Interviewer: The target is a MarR family transcriptional regulator from Methanobrevibacter: MVKMGVGEEKDIFDEMSLILLMYNISQNGIKFARLKSKELTNIRECYYLLKIYYSERELSQEDICDIFCQSKGTVAKTLRKLEDKGYIERIINKDNRRKYILKLTKKGDELIPVLKREADHWHNAVGLAEVSEETMDVIRTVARKSYNLVNE

The starting nanobody is: QVQLVESGGGLVQAGGSLRLSCAASGRTVSRYDLGWFRRAPGKEREFVATIGPKRDYTFYTDSVKGRFTISRDHAKNTVSLQMNSLRPEDTAVYYCAALRPYSFGFSSEQVEYWGQGTRVTVSA

In silico complex, binder last:
């Protein structure tokens, strides 16, 4: 049992549901990143950069909306922040003038190793690297079902 | 499905050099970070180096930085680890690895496919 504060014997985390625990882990990961670096302000920015980096094809803003199941407004705001910080650029698609192709700038490319190293430090420090494959499979299954329920 | 086959391990004197090679095959191999992990006697597997699928960005654990060079031949789907200035503490079984796309770190749980390993022994 991990004790976090004052008062009773019970740890507040013992009383949290799985979803609230996951929320806390995610929020603390963001706070940890801010203590080490002020490059990005939320996990969404990180995921967009990694998706662009690892994608075998060129991605548009619409692709990001579909991939992450997020509204056009939310995606546009996040992409604007990344663009303003100099991590991405939007290039007009020659085949469709109303679509932009998203590309990492040199600065964006150079941020990828920083993000991966900081994430590695976080995962090791809190024990996420030791989560079993069986547990990960359960979480993946829940993630798929939640996605399907909202994207029927 | 990705398959990884290592080669190039052996016995070498401290200060010497050795080159490891990994033949990667499979339909989607081009989208993986490929790299090397190692397991020293009595220890867990640890990250050594990776190279990305795009722009060939490289990452090294601190203890090998400047001595090891990872490279990737996309046409042949091979990844190589040139190990220079070898030390006795580099003695380990070296594993070729393919890391899950969108992974945030270099820990073993990020690895989707492992090779069988090749032994490197560095004598004093």
């Amino acid at each position: 049992m991990v004790k976090m504060g004052v008062g009773e014997e019970k740890d507040i985390f013992d009383e949290m549901s799985l979803i609230l625990l996951m929320y806390n882990i995610s929020q603390n990961g963001i706070k940890f990143a801010r203590l080490k670096s002020k490059e990005l302000t939320n996990i969404r920015e990180c995921y967009y950069l990694l998706k662009i980096y690892y994608s075998e094809r060129e991605l548009s803003q619409e692709d990001i909306c579909d991939i992450f199941c997020q509204s056009k407004g939310t995606v546009a705001k996040t992409l604007r922040k990344l663009e303003d910080k100099g991590y991405i650029e939007r290039i007009i698609n020659k085949d469709n003038r109303r679509k932009y192709i998203l590309k990492l700038t040199k600065k964006g490319d150079e941020l990828i190793p920083v993000l991966k190293r900081e994430a590695d430090h976080w995962h090791n420090a809190v024990g996420l690297a030791e989560v079993s494959e069986e547990t990960m499979d359960v979480i993946r299954t829940v993630a798929r079902k939640s996605y399907n329920l909202v994207n029927e | 499905q990705v398959q990884l086959v290592e080669s190039g391990g052996g016995l070498v004197q401290a200060g010497g050099s050795l080159r490891l090679s990994c033949a990667a095959s499979g339909r989607t191999v081009s989208r993986y970070d490929l790299g090397w992990f190692r397991r020293a006697p009595g220890k867990e597997r640890e990250f050594v180096a990776t190279i990305g699928p795009k722009r060939d960005y490289t990452f090294y654990t601190d203890s090998v930085k400047g001595r090891f060079t990872i490279s990737r031949d996309h046409a042949k789907n091979t990844v190589s680890l040139q190990m220079n200035s070898l030390r006795p503490e580099d003695t380990a079984v070296y594993y070729c690895a393919a890391l899950r796309p969108y992974s945030f770190g270099f820990s073993s749980e990020q690895v989707e496919y492992w090779g069988q390993g090749t032994r490197v022994t560095v004598s004093a």

All structures and binding changes here are computed predictions, not laboratory measurements.

The first mutant has G to L at position 52, in CDR2, where the glycine's contacts are unknown because the starting design has no reliable pose. Is this predicted to strengthen or weaken binding?

Designer: It is predicted to strengthen it greatly, and this mutant becomes the reference, the design to beat. The leucine rests against target Y53 and K116, probably supplying a nonpolar anchor that glycine cannot.

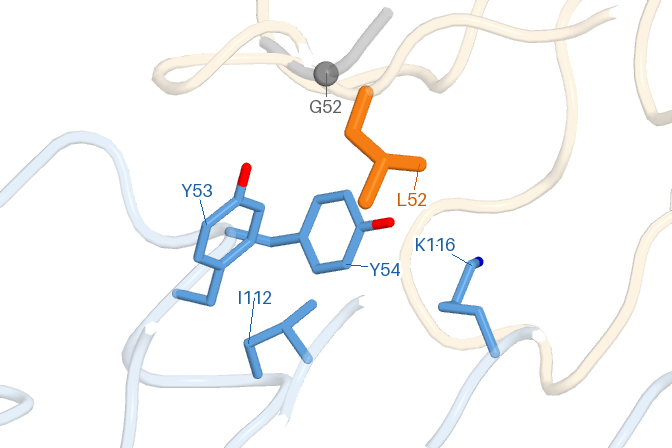
G to L at position 52, with the old residue gray, the new one orange, and target Y53, Y54, I112 and K116 blue. Here and below, any dashes link polar atoms that lie close in one sampled model; the discussion ignores those that don't recur across predictions.

Interviewer: Binder Y57, in CDR2, lies against target Y53, D109 and P113, hydrogen-bonding to D109. Would you expect Y to R at position 57 to help engagement?

Designer: No, it should hinder it severely, so the reference stays. Arginine touches target E110 and P113 but gives up Y53 and D109, and binder S30, L52 and K54 also lose contacts. The ring may help seat the whole loop.

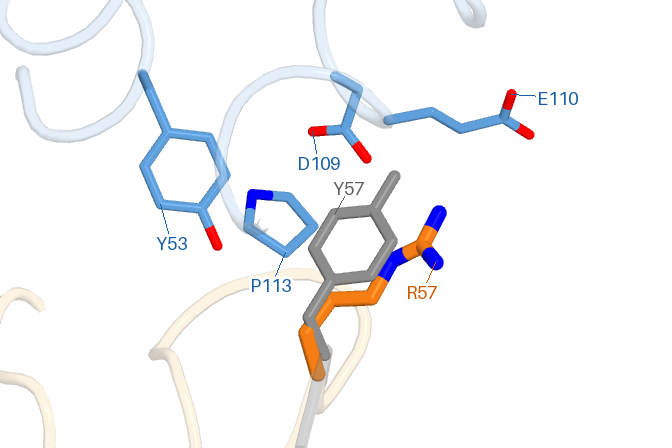
Y to R at position 57, with target Y53, D109, E110 and P113.

Interviewer: In CDR3, S107 touches target A129. Does S to E at position 107 reduce affinity?

Designer: Yes, predicted affinity decreases, and serine stays. Glutamate hydrogen-bonds to target H123 but sits near the negative D120, and binder F104 and Y57 lose hydrogen bonds. Charge repulsion probably outweighs the new bond.

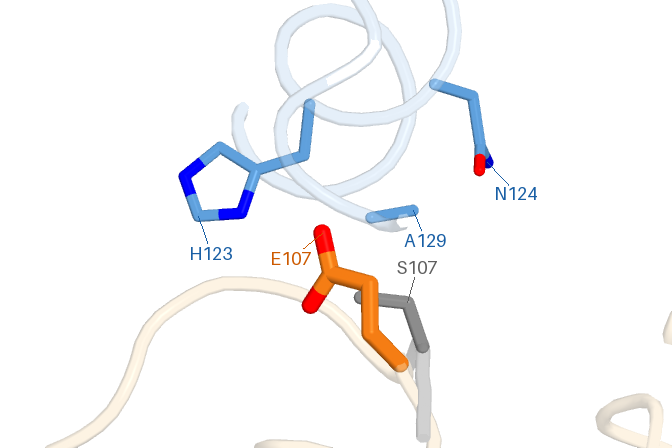
S to E at position 107, with target H123, N124 and A129.

Interviewer: If the reference acquires Y to K at position 57, replacing the ring that meets target Y53, D109 and P113, which way does binding move?

Designer: Sharply downward in the prediction, so tyrosine stays. Lysine touches only target P113, while binder L52, K54 and F59 lose contacts. A flexible positive chain seems a poor substitute for the ring, even with acidic residues nearby.

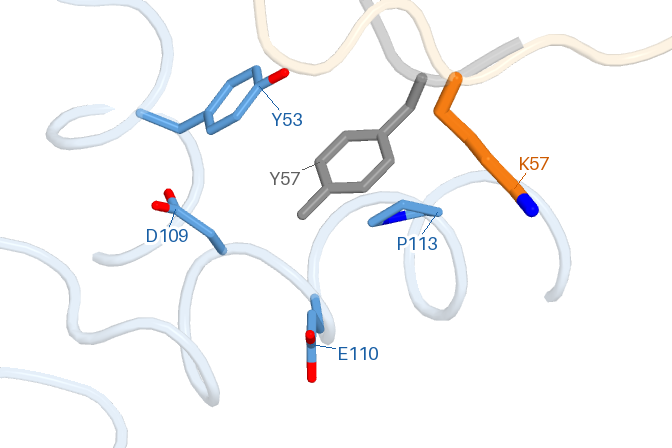
Y to K at position 57, with target Y53, D109, E110 and P113.

Interviewer: G105, in CDR3, grazes target A119 and D120. Is binding worse or better with G to H at position 105?

Designer: Neither; predicted binding is about the same, and glycine stays. Histidine meets target D120, H123 and A129 and hydrogen-bonds to H123. These added contacts bring no evident benefit.

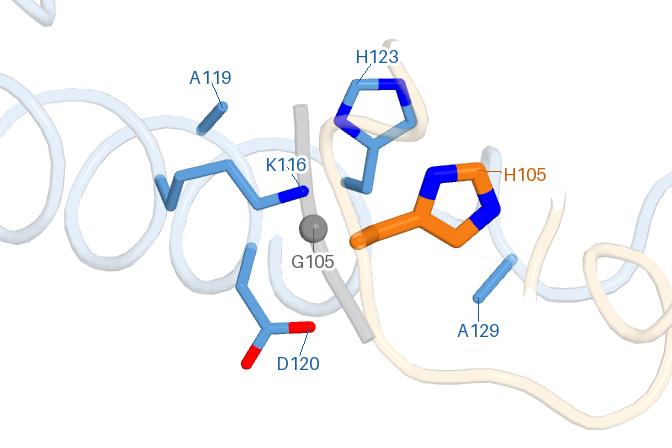
G to H at position 105, with target A119, D120, H123 and A129.

Interviewer: Y102, also in CDR3, leans on target K51 and hydrogen-bonds to it. Is Y to L at position 102 predicted to strengthen or weaken binding?

Designer: It is predicted to strengthen it, giving a new reference. Leucine loses the hydrogen bond but touches both target L50 and K51. Nonpolar contact with L50 probably suits this spot better.

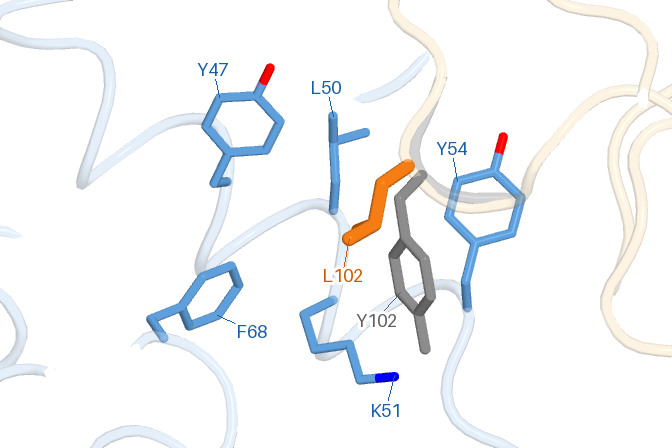
Y to L at position 102, with target Y47, L50, K51 and Y54.

Interviewer: Would you expect S to G at position 107, removing the side chain beside target A129, to help engagement?

Designer: No, modelled engagement seems unaffected, and the reference stands. Glycine only brushes target D120, suggesting that the serine's contact contributes little.

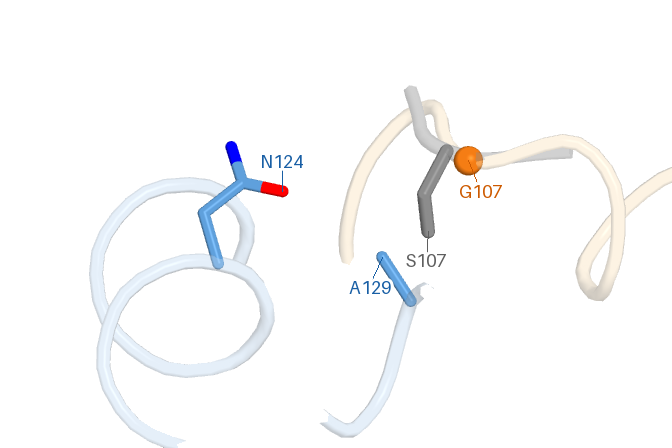
S to G at position 107, with target N124 and A129.

Interviewer: F104, in CDR3, sits against target Y47, L50 and A119, with a backbone hydrogen bond to D120. Does F to E at position 104 reduce affinity?

Designer: No, predicted affinity seems steady, and phenylalanine stays. Glutamate keeps the backbone bond and the contact with target Y47, and hydrogen-bonds to Y47 and H123. These polar gains may offset the lost nonpolar packing.

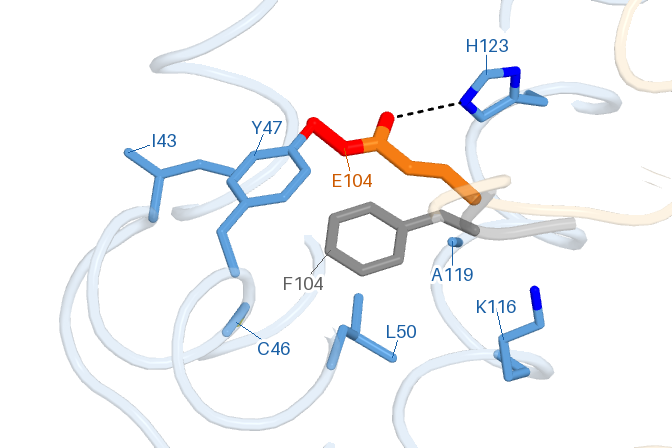
F to E at position 104, with target Y47, L50, A119 and H123.

Interviewer: Binder Y57 now touches target P113 and hydrogen-bonds to D109. With Y to S at position 57, which way would binding move?

Designer: Downward, the prediction says, so the reference holds. Serine still touches target P113 but loses the D109 bond. Binder S30 and R55 lose hydrogen bonds too, although R100 gains contact with target R140. Serine is probably too small to stand in for the ring.

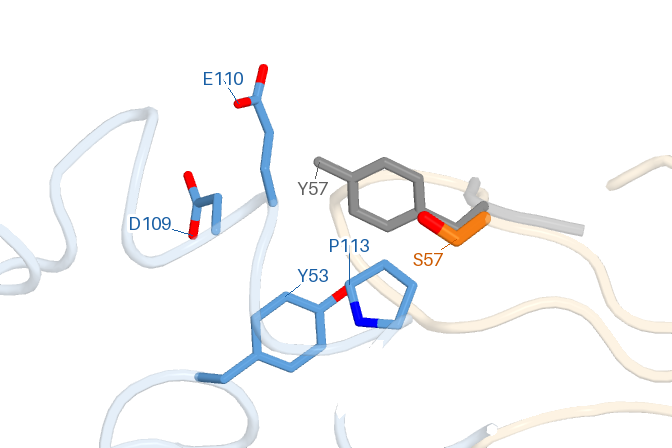
Y to S at position 57, with target Y53, D109, E110 and P113.

Interviewer: Is binding worse or better with Y to M at position 57, replacing that same partner of target D109 and P113?

Designer: It is predicted to be worse, and tyrosine remains. Methionine reaches target Y53, D109, E110 and P113, without the hydrogen bond. Neighbouring contacts shift, with some gains, but binder L52 leaves target K116, and binder P53 and R55 lose backbone bonds to target Y53. Nonpolar bulk alone apparently cannot hold the loop as tyrosine does.

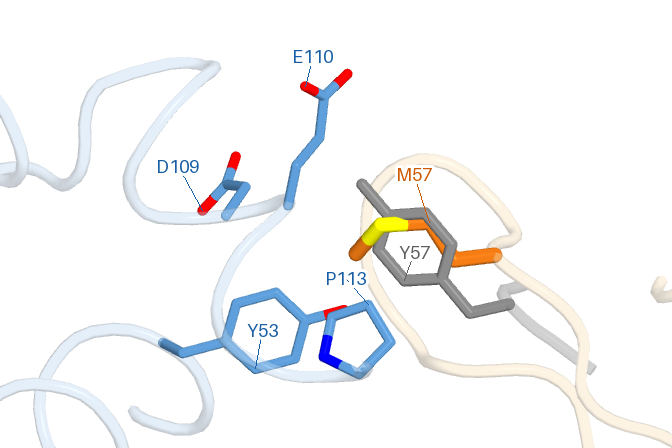
Y to M at position 57, with target Y53, D109, E110 and P113.

Interviewer: Binder G105 lightly touches target K116, A119 and D120. Is G to R at position 105 predicted to strengthen or weaken binding?

Designer: It is predicted to weaken it, so glycine stays. Arginine lies against target H123 and A129 and bonds to the backbone of L128 and A129. However, binder S103 loses its bond to target K116, and binder S107 its contact with A129. Since histidine is tolerated, arginine's length or charge may be what unsettles the loop.

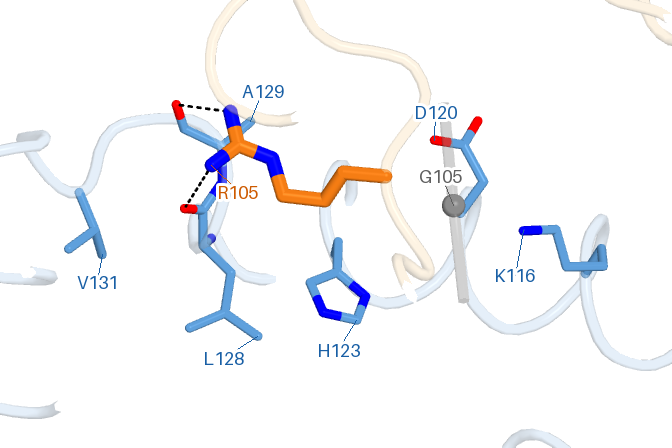
G to R at position 105, with target K116, H123, L128 and A129.

Interviewer: Binder L52 rests on target Y53 and K116. Would you expect L to W at position 52 to help engagement?

Designer: No, it should hinder it greatly, and leucine stays. The mutant has no dependable pose from which to read contacts. Tryptophan is plausibly too large for a space that leucine fills and glycine leaves empty.

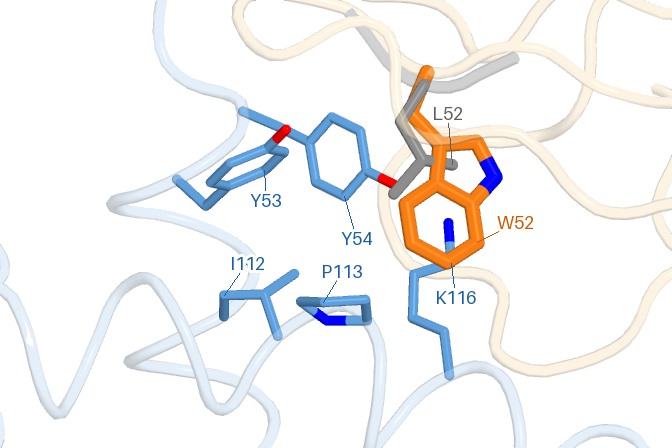
L to W at position 52, with target Y53, Y54, I112 and K116.

Interviewer: Binder E109, in CDR3, touches target A129. Does E to N at position 109 reduce affinity?

Designer: No, predicted affinity increases, and this becomes the reference. Asparagine hydrogen-bonds to the backbone of target L128 and V131. Binder F104, S107 and Q110 gain contacts with target H123, though binder S103 loses its bond to K116. The amide probably suits exposed backbone because, unlike glutamate, it can donate hydrogen bonds as well as accept them.

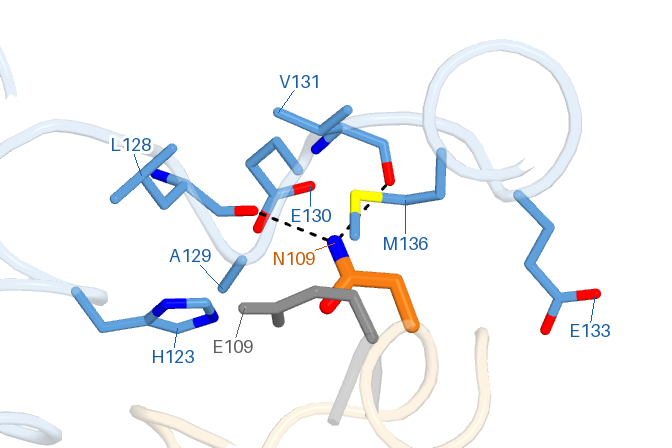
E to N at position 109, with target H123, L128, A129 and V131.

Interviewer: Binder S107 now bonds to target H123 besides touching A129. If this reference acquires S to G at position 107, where does binding move?

Designer: Probably nowhere; the prediction stays flat, and serine is kept. Glycine just skims target D120 and A129. Binder F104 and Q110 lose their contacts with target H123, but hydrogen bonds to target K116 and D120 return, perhaps compensating.

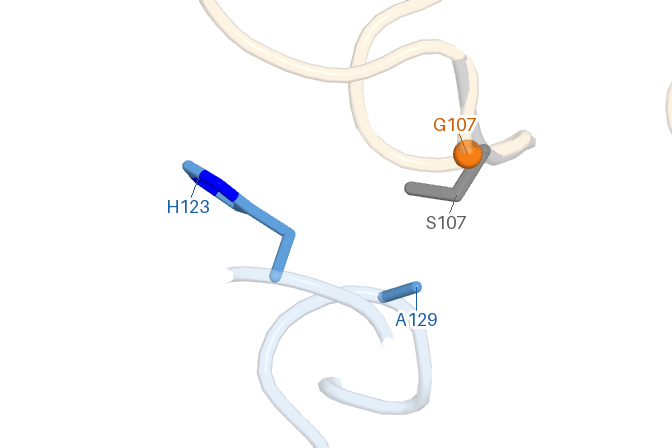
S to G at position 107, with target H123 and A129.

Interviewer: S108, in CDR3, hardly reaches target E133. Is binding worse or better with S to A at position 108?

Designer: Neither; computed binding is essentially unchanged, and the reference stays. Alanine makes no consistent target contact, so the position looks peripheral. Binder Y57 also loses its bond to target D109, suggesting that this bond alone does not explain tyrosine's value.

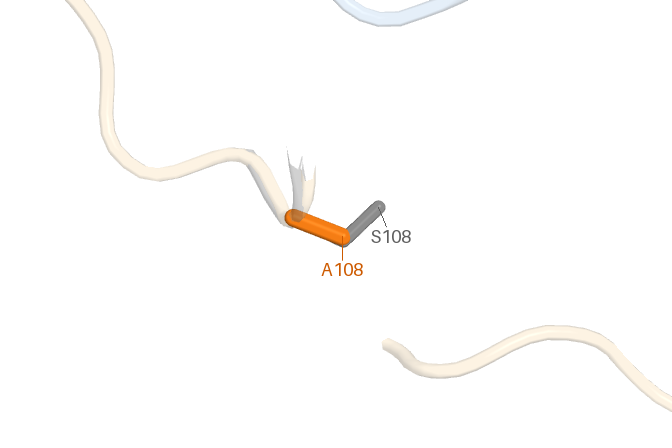
S to A at position 108, with no target residue near enough to show.

Interviewer: Which design ranks best overall?

Designer: The one carrying L52, L102 and N109. It has a confidently predicted interface and ranks far above the start: QVQLVESGGGLVQAGGSLRLSCAASGRTVSRYDLGWFRRAPGKEREFVATILPKRDYTFYTDSVKGRFTISRDHAKNTVSLQMNSLRPEDTAVYYCAALRPLSFGFSSNQVEYWGQGTRVTVSA

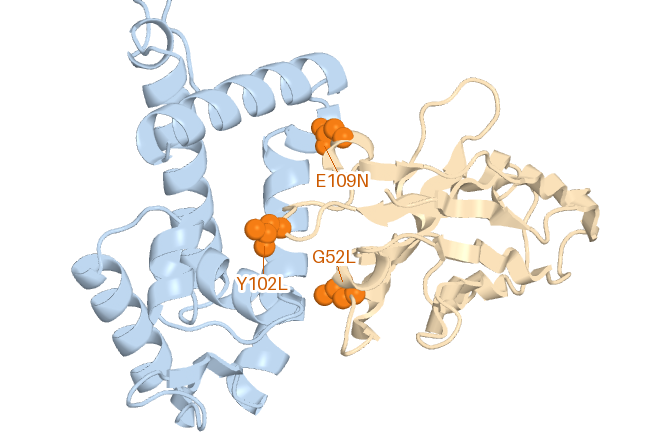
The final complex, with the target pale blue, the binder pale orange and side chains differing from the start as orange spheres.

Interviewer: What does this target want from a binder?

Designer: In CDR2, the predictions favor a medium nonpolar side chain at 52 against target Y53, and tyrosine at 57 beside target Y53, D109 and P113. In CDR3, they favor leucine at 102 against target L50, and asparagine at 109 bonding to the backbone of target L128 and V131. Binder D33 and R55 form modelled salt bridges with target K116 and D109, respectively, though no mutant tests them.

Binder positions 104, 105, 107 and 108 each tolerate some change without gain. The predictions argue against glycine or tryptophan at 52, arginine, lysine, serine or methionine at 57, arginine at 105, and a negative charge at 107 near target D120.